The binder covers a patch of acyl carrier protein from Methylophilaceae where a helix and its neighbouring loops display hydrophobic side chains among many acidic ones. All the structures and binding effects we discuss are computed; none is measured.

Target: MTDTLKIISQLIADKLEVDVETIKPESNLTELGMDSLDTFDIIFSAEDTFNIKVPNDKVDIATVQDVANLADALISEQHPK

Starting design, a 69-residue minibinder: SEEEELERRYERNKRYVRFFKRFFPEFAPELERQLEALRNEPSEEAFARLRRLLEEVLARLKRQARAQQ

Backbone model:
């Protein structure tokens, strides 16, 4: 599990008050019990955690892995070291 | 306590407003008015009004994304 995927999974687990082991990369955010605004709350948490800005055309995400992939891409683009 | 829960609910909505203001500047004045009303009178009606506005803004985002396909 990548560092990004691990961190995002923990953010989701904390929000849902579940064990992080129940959060799988392929997990659908809606099926985990997150409503439409909860998904944006995770995006905001990721922005703060990784110091990134998510474009408005990238906020339609479905799975935990999608969030992690998006974060990885934005980190690479906005903080290339 | 109920005060702590109301504060958590308010802070969550403040984060939503910050996010949507960034993407939809034309909604910023109304988002700010509803957030201020919620701060001044954190009633279920005030929470419901802001929730409805946020969902309207989200629906517009989804329509814009579909129009670009």
């Amino acid at each position: 599990m990548t560092d990004t995927l691990k961190i995002i999974s923990q953010l989701i687990a904390d929000k849902l008050e579940v064990d992080v082991e129940t959060i799988k990369p392929e997990s659908n955010l809606t099926e985990l019990g997150m409503d439409s605004l909860d998904t944006f709350d995770i995006i905001f948490s990721a922005e703060d955690t990784f110091n990134i800005k998510v474009p408005n055309d990238k906020v339609d995400i479905a799975t935990v892995q999608d969030v992690a992939n998006l974060a990885d891409a934005l980190i690479s683009e906005q903080h290339p070291k | 306590s109920e005060e702590e829960e109301l504060e958590r609910r308010y802070e969550r909505n403040k984060r939503y407003v910050r996010f949507f203001k960034r993407f939809f500047p034309e909604f910023a004045p109304e988002l700010e008015r509803q957030l201020e009303a919620l701060r001044n009178e954190p009633s279920e009606e005030a929470f419901a009004r802001l929730r409805r506005l946020l969902e309207e803004v989200l629906a517009r985002l989804k329509r814009q994304a579909r129009a670009q396909q």

The binder presents helices 1 and 3 to the target. Each mutant is made from, and compared with, the working design, our best so far.

## Position 7

Problem: Which way does E7R shift affinity?

Solution: Neither way; predicted affinity is about the same. Neither side chain at this helix 1 position steadily touches the target, which probably explains the tolerance. We keep E7.

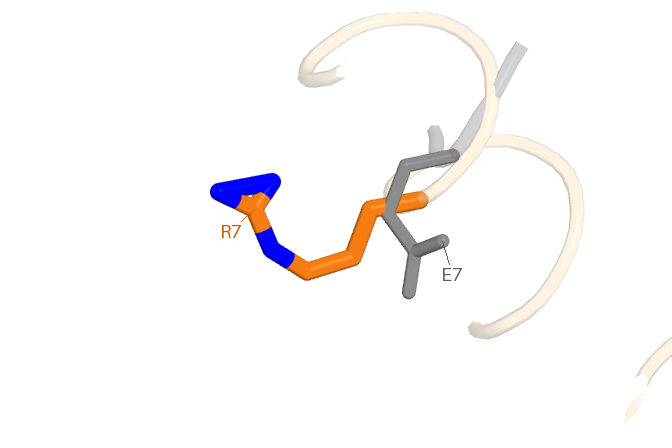
E7R, with no target residue near enough to draw; close-ups show old side chains in gray, new ones in orange and target residues in blue. In every panel, a dashed line is a polar contact in that particular model; the text counts only contacts that most of the models share.

## Positions 22 and 61

Problem: Suppose R22E and L61Q are present. Is this a poorer binder?

Solution: No, it is predicted to be about as good. The binder shifts, and its position 22 trades a salt bridge with target E47 and a hydrogen bond to V54 for contact with N56. In helix 3, position 61 lets go of target F40, N56 and V59, while binder E55 reaches target L37. Gains may offset losses; neither mutation stays.

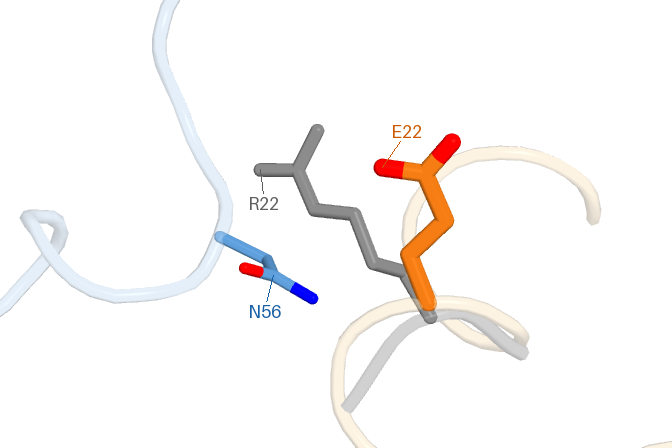
R22E beside target N56, with the old binder laid onto the new pose.

## Positions 19 and 23

Problem: Does the F19V, F23I mutant hold on more tightly?

Solution: Seemingly not; its modelled grip stays similar. In helix 1, V19 still meets target F40 and F44, and I23 keeps target N56 while losing P55. Smaller hydrophobic side chains appear adequate, but the working design stands.

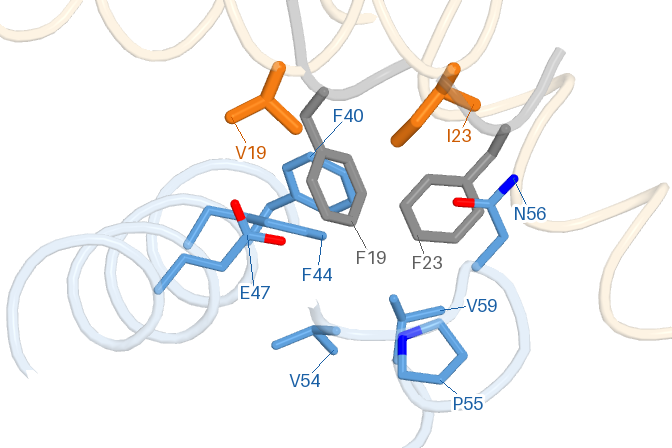
F19V and F23I near target F40, F44, P55 and N56.

## Positions 16 and 23

Problem: How do Y16K and F23A change binding?

Solution: They boost predicted binding, and we keep both. In helix 1, K16 lies against target L37 and F44 as tyrosine does, but adds a salt bridge with D41. Binder A23 retains target N56 and loses P55. Pairing charges plausibly helps, though neither mutation is tested alone.

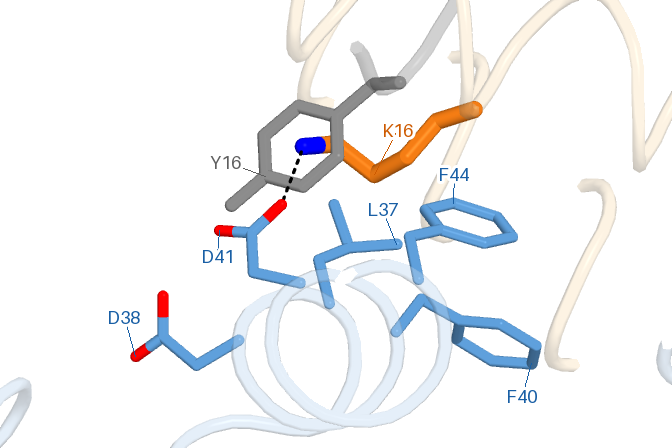
Y16K among target L37, D41 and F44.

## Positions 15 and 54

Problem: In which direction do R15Y and L54D move affinity?

Solution: Sharply downward, by prediction. In the working design, R15 pairs with target E47 and D48, and binder L54 rests on target L37. The mutant cannot be placed reliably, so we can only suspect lost salt bridges and a charge beside a hydrophobic surface. We discard both.

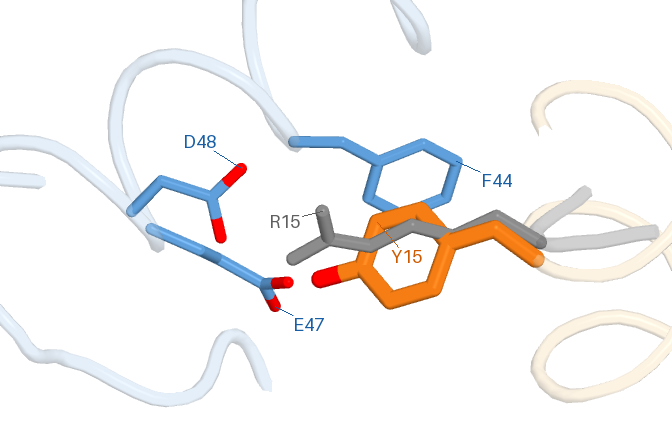
R15Y laid onto the earlier pose, near target F44, E47 and D48.

## Positions 12 and 19

Problem: Would R12S with F19G make a poorer binder?

Solution: Yes, a much poorer one is predicted, with no dependable pose. Binder R12 only grazes target D41, whereas F19 covers target F40, F44, P55 and N56. Glycine removes that cover and tends to destabilize helices, making it the likelier culprit. Neither is kept.

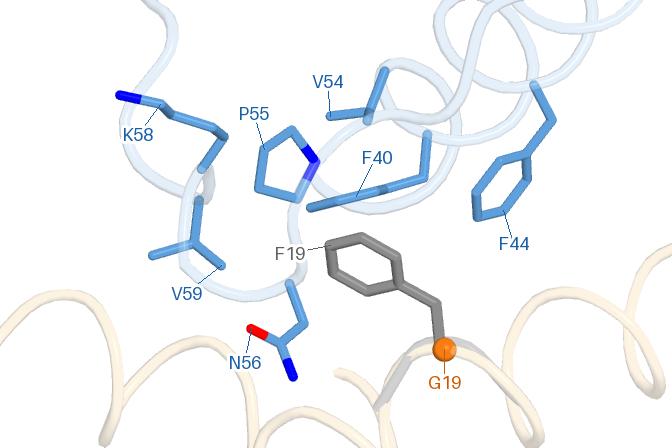
F19G laid onto the earlier pose, near target F40, F44, P55 and N56.

## Position 62

Problem: Does the K62R mutant grip more tightly?

Solution: Seemingly yes; the predicted gain is large, and R62 stays. Lysine in helix 3 merely brushes target S36 and V59. Arginine lies against V59, hydrogen-bonds to its backbone and pairs with target D60, probably because its broad guanidinium group can serve several partners.

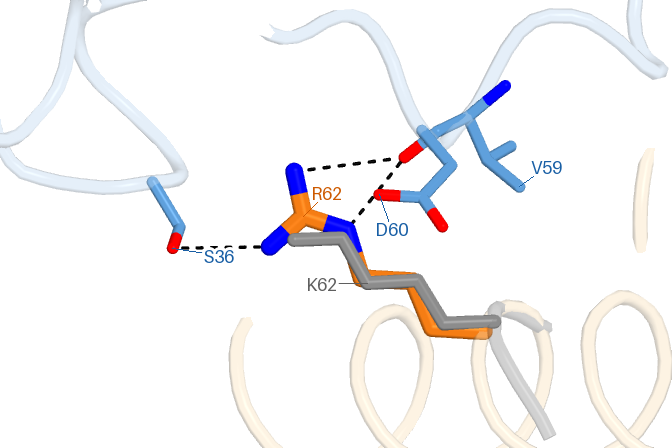
K62R beside target S36, V59 and D60.

## Positions 62 and 66

Problem: What do R62N and R66I do to binding?

Solution: They severely erode predicted binding. Both arginines pair with target D60, and neither replacement holds a steady contact. This end of helix 3 apparently loses its anchor on the target loop, so we retain the arginines.

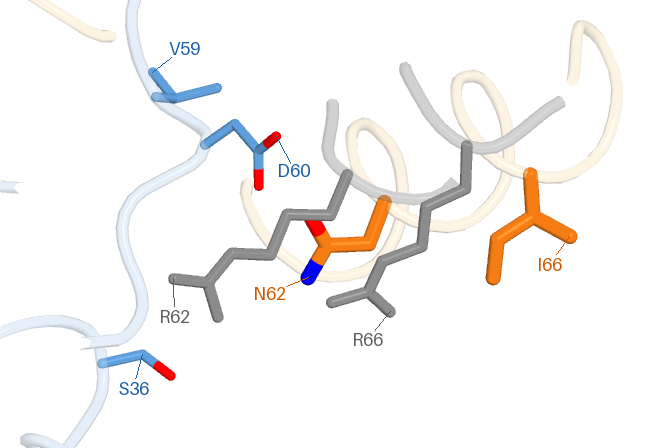
R62N and R66I near target S36, V59 and D60.

## Position 15

Problem: Which way does R15A send affinity?

Solution: Steeply downward, the prediction says. Alanine in helix 1 still touches target F44 but cannot pair with E47 and D48; binder R62 also loses its bridge to target D60. This single mutation suggests that the reach and charge of R15 matter, and R15 stays.

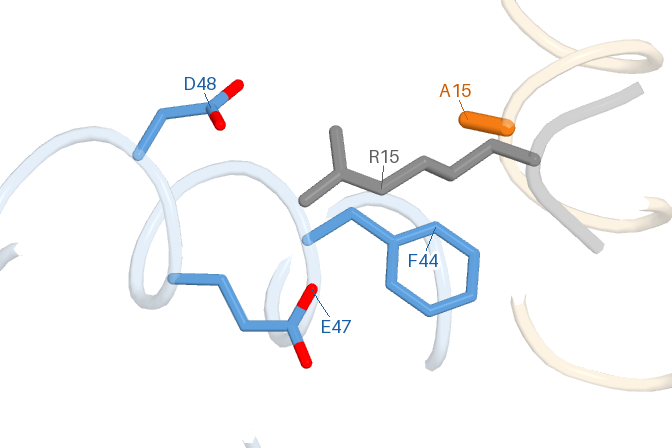
R15A facing target F44, E47 and D48.

## Positions 16 and 22

Problem: Suppose we introduce K16R and R22E. Does the binder become poorer?

Solution: No, it is predicted to be better, and both carry forward. Binder R16 pairs with target D38 as well as D41. At position 22, a positive charge near target K53 becomes a salt-bridge partner. Elsewhere, binder R12 gains a bridge to target D41 and binder R62 loses its own to D60. Better charge matching overall is a reasonable explanation.

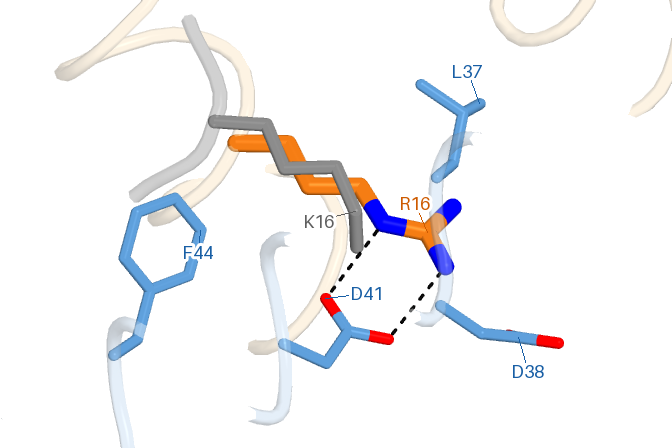
K16R among target L37, D38, D41 and F44.

## Positions 19 and 22

Problem: Does the F19Y, E22K mutant hold the target more firmly?

Solution: Seemingly not; its computed grip loosens greatly. Position 19 leaves target F40 and N56 to hydrogen-bond with D48 and the F44 backbone. Position 22 loses target K53, and binder R12 and R15 lose their salt bridges. The new bonds apparently cannot compensate, so we drop both mutations.

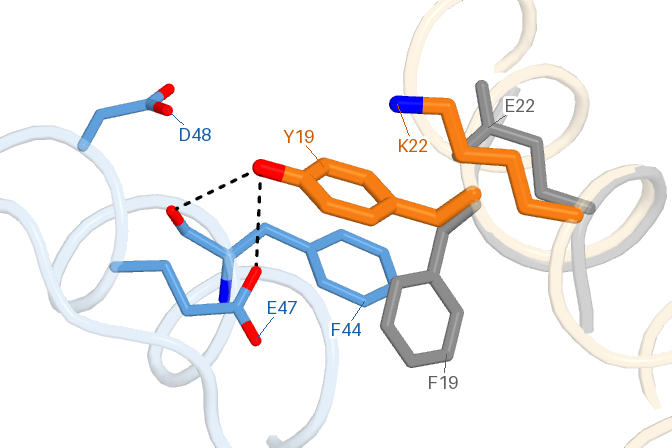
F19Y and E22K with target F44, E47 and D48, the old binder laid onto the new pose.

## Position 59

Problem: How does A59D affect binding?

Solution: It leaves predicted binding about as it is, presumably because neither residue at this helix 3 position steadily engages the target. We keep A59.

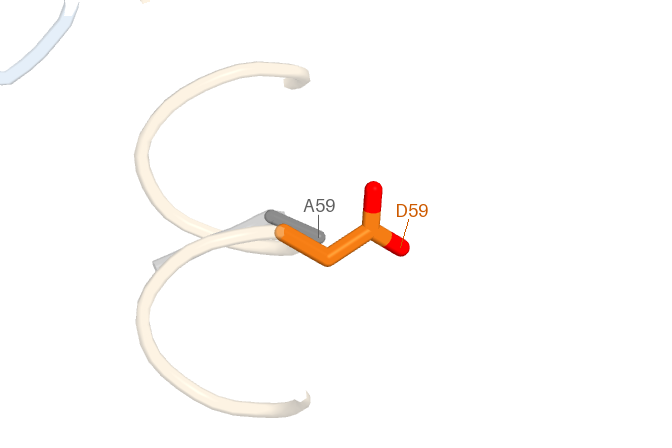
A59D, with no target residue close enough to draw.

## Positions 16 and 22 again

Problem: Where do R16Y and E22S take affinity?

Solution: Far downward, as modelled. Binder Y16 lies across target L37, F40 and F44 and hydrogen-bonds to D41, while binder S22 bonds to target N56. The salt bridges to target D38, D41 and K53 vanish from these positions, and neutral contacts seem a poor substitute. Neither mutation stays.

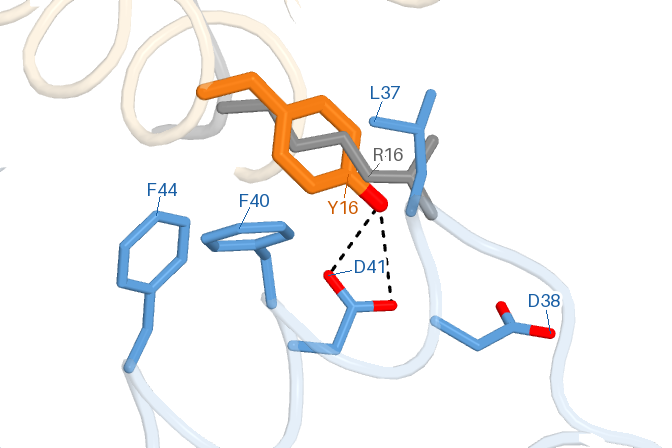
R16Y among target L37, D38, F40, D41 and F44.

## Positions 51 and 58

Problem: With R51Y and L58I, would we have a poorer binder?

Solution: Yes, a far poorer one by prediction. In helix 3, Y51 keeps target L37 but forfeits the bridge to D35, and I58 exchanges target V59 for L37. Binder R12, R15 and R16 each lose a salt bridge too, so weakened charge pairing may be responsible. We reject both.

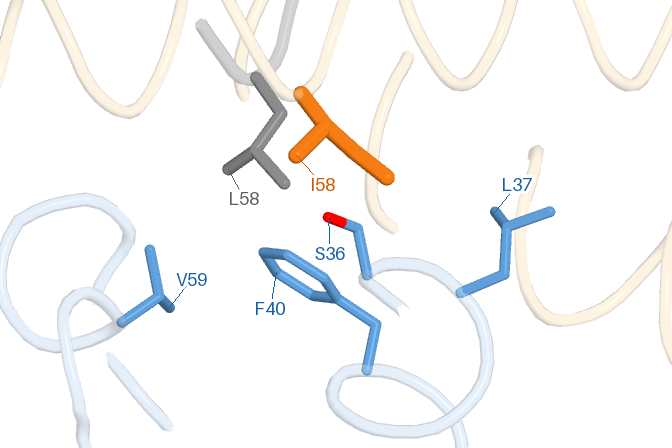
L58I near target S36, L37, F40 and V59.

## Positions 23 and 51

Problem: Does the A23Q, R51E mutant cling more tightly?

Solution: Apparently not; its predicted hold is much weaker. Binder Q23 adds a hydrogen bond to target N56, but E51 cannot pair with target D35 and may be repelled by it. Binder R62 also loses its hydrogen bond to target V59. The working design stands.

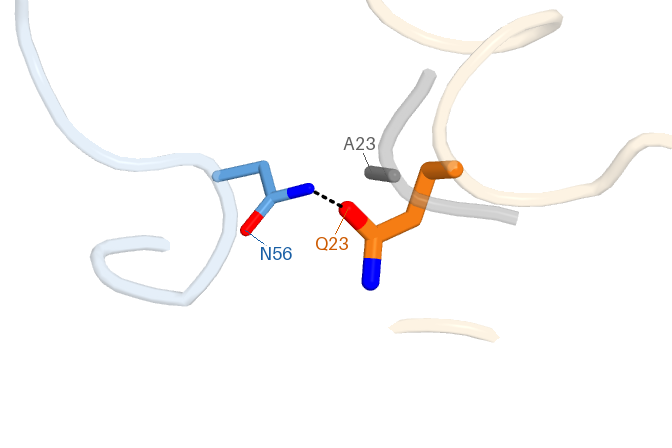
A23Q beside target N56.

## Position 12

Problem: What does R12K do to binding?

Solution: It leaves computed binding much the same. Lysine in helix 1 remains near target K15 and against D41, though without the salt bridge, which therefore looks dispensable. We retain R12.

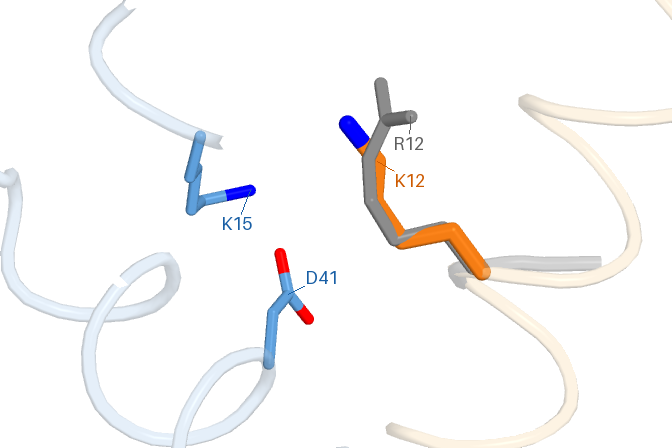
R12K near target K15 and D41.

## Positions 22 and 23

Problem: Which way do E22R and A23Q push affinity?

Solution: Downward; the expected drop is large. Binder Q23 gains hydrogen bonds to target N56, but R22 now faces target K53 with a like charge, and binder G-free helix contacts from L58 and R62 to target V59 disappear. Repulsion and lost loop contacts may both contribute. Neither mutation is adopted.

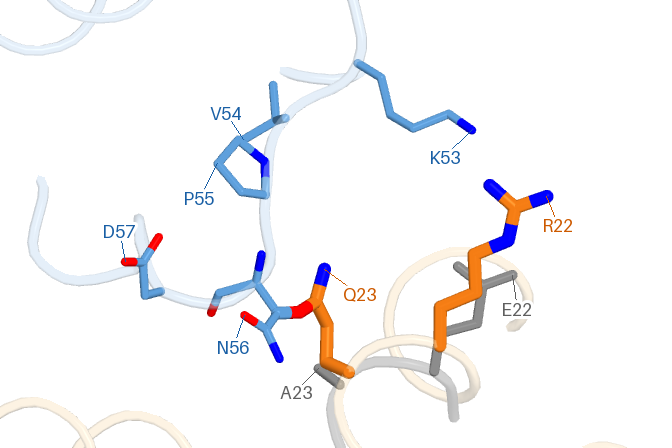
E22R and A23Q along target K53, V54, P55, N56 and D57.

## Positions 58 and 62

Problem: Suppose L58G and R62I are present. Is the binder poorer?

Solution: No, it is predicted to be better, and we keep both. Position 58 gives up target S36 and V59 and only skims F40. Binder I62 loses arginine's hydrogen bond but settles against target F40, V59 and D60, while binder R18 gains a bridge to target D48. Some helix 1 salt bridges are lost. Perhaps glycine makes room for repacking around isoleucine, but we cannot separate their effects.

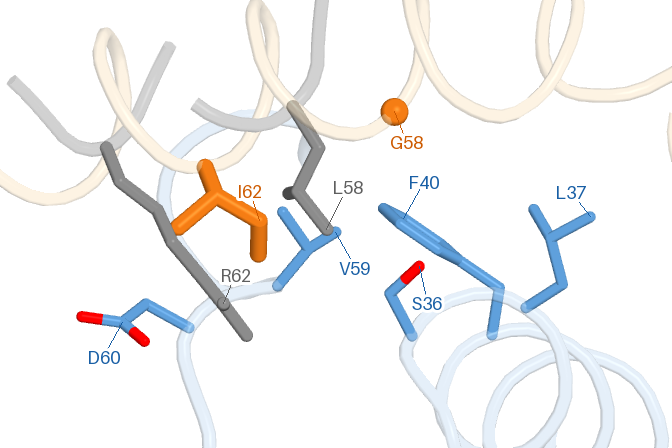
L58G and R62I near target S36, F40, V59 and D60.

## What the target wants

This last mutant is the best overall, predicted to bind far better than the start. Its net mutations are Y16R, R22E, F23A, L58G and K62I.

Final design: SEEEELERRYERNKRRVRFFKEAFPEFAPELERQLEALRNEPSEEAFARLRRLLEEVGARLIRQARAQQ

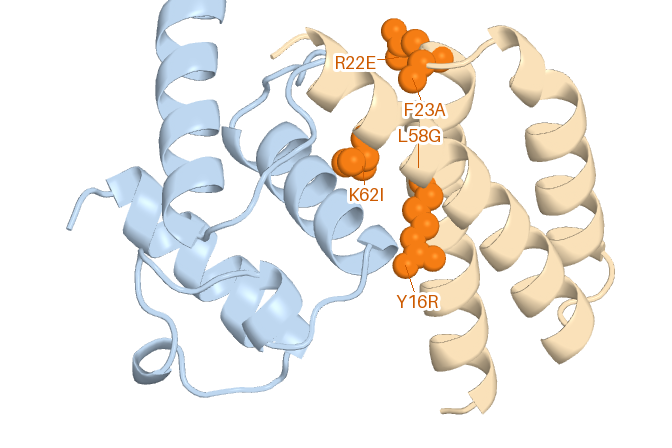
The final complex, with the target pale blue, the binder pale orange and side chains that differ from the start as orange spheres.

The predictions favor a hydrophobic centre ringed by matched charges. Binder F19, F20, L54, L61 and I62 cover target L37, F40, F44 and V59. Around them, the favored arrangement puts binder R15 at target E47 and D48, R16 at target D41, R51 at target D35, R66 at target D60, and the acidic E22 at target K53.

Single mutations give the clearest evidence for positions 15 and 62. The first favors arginine; the second favors a side chain that engages the target loop, either arginine or, alongside G58, isoleucine. More tentatively, since these mutations come in pairs, the predictions discourage glycine or tyrosine at 19, glutamine at 23, a positive charge at 22, tyrosine at 16 or 51, and acids at 51 or 54. Extra hydrogen bonds do not appear to repay the loss of the main salt bridges.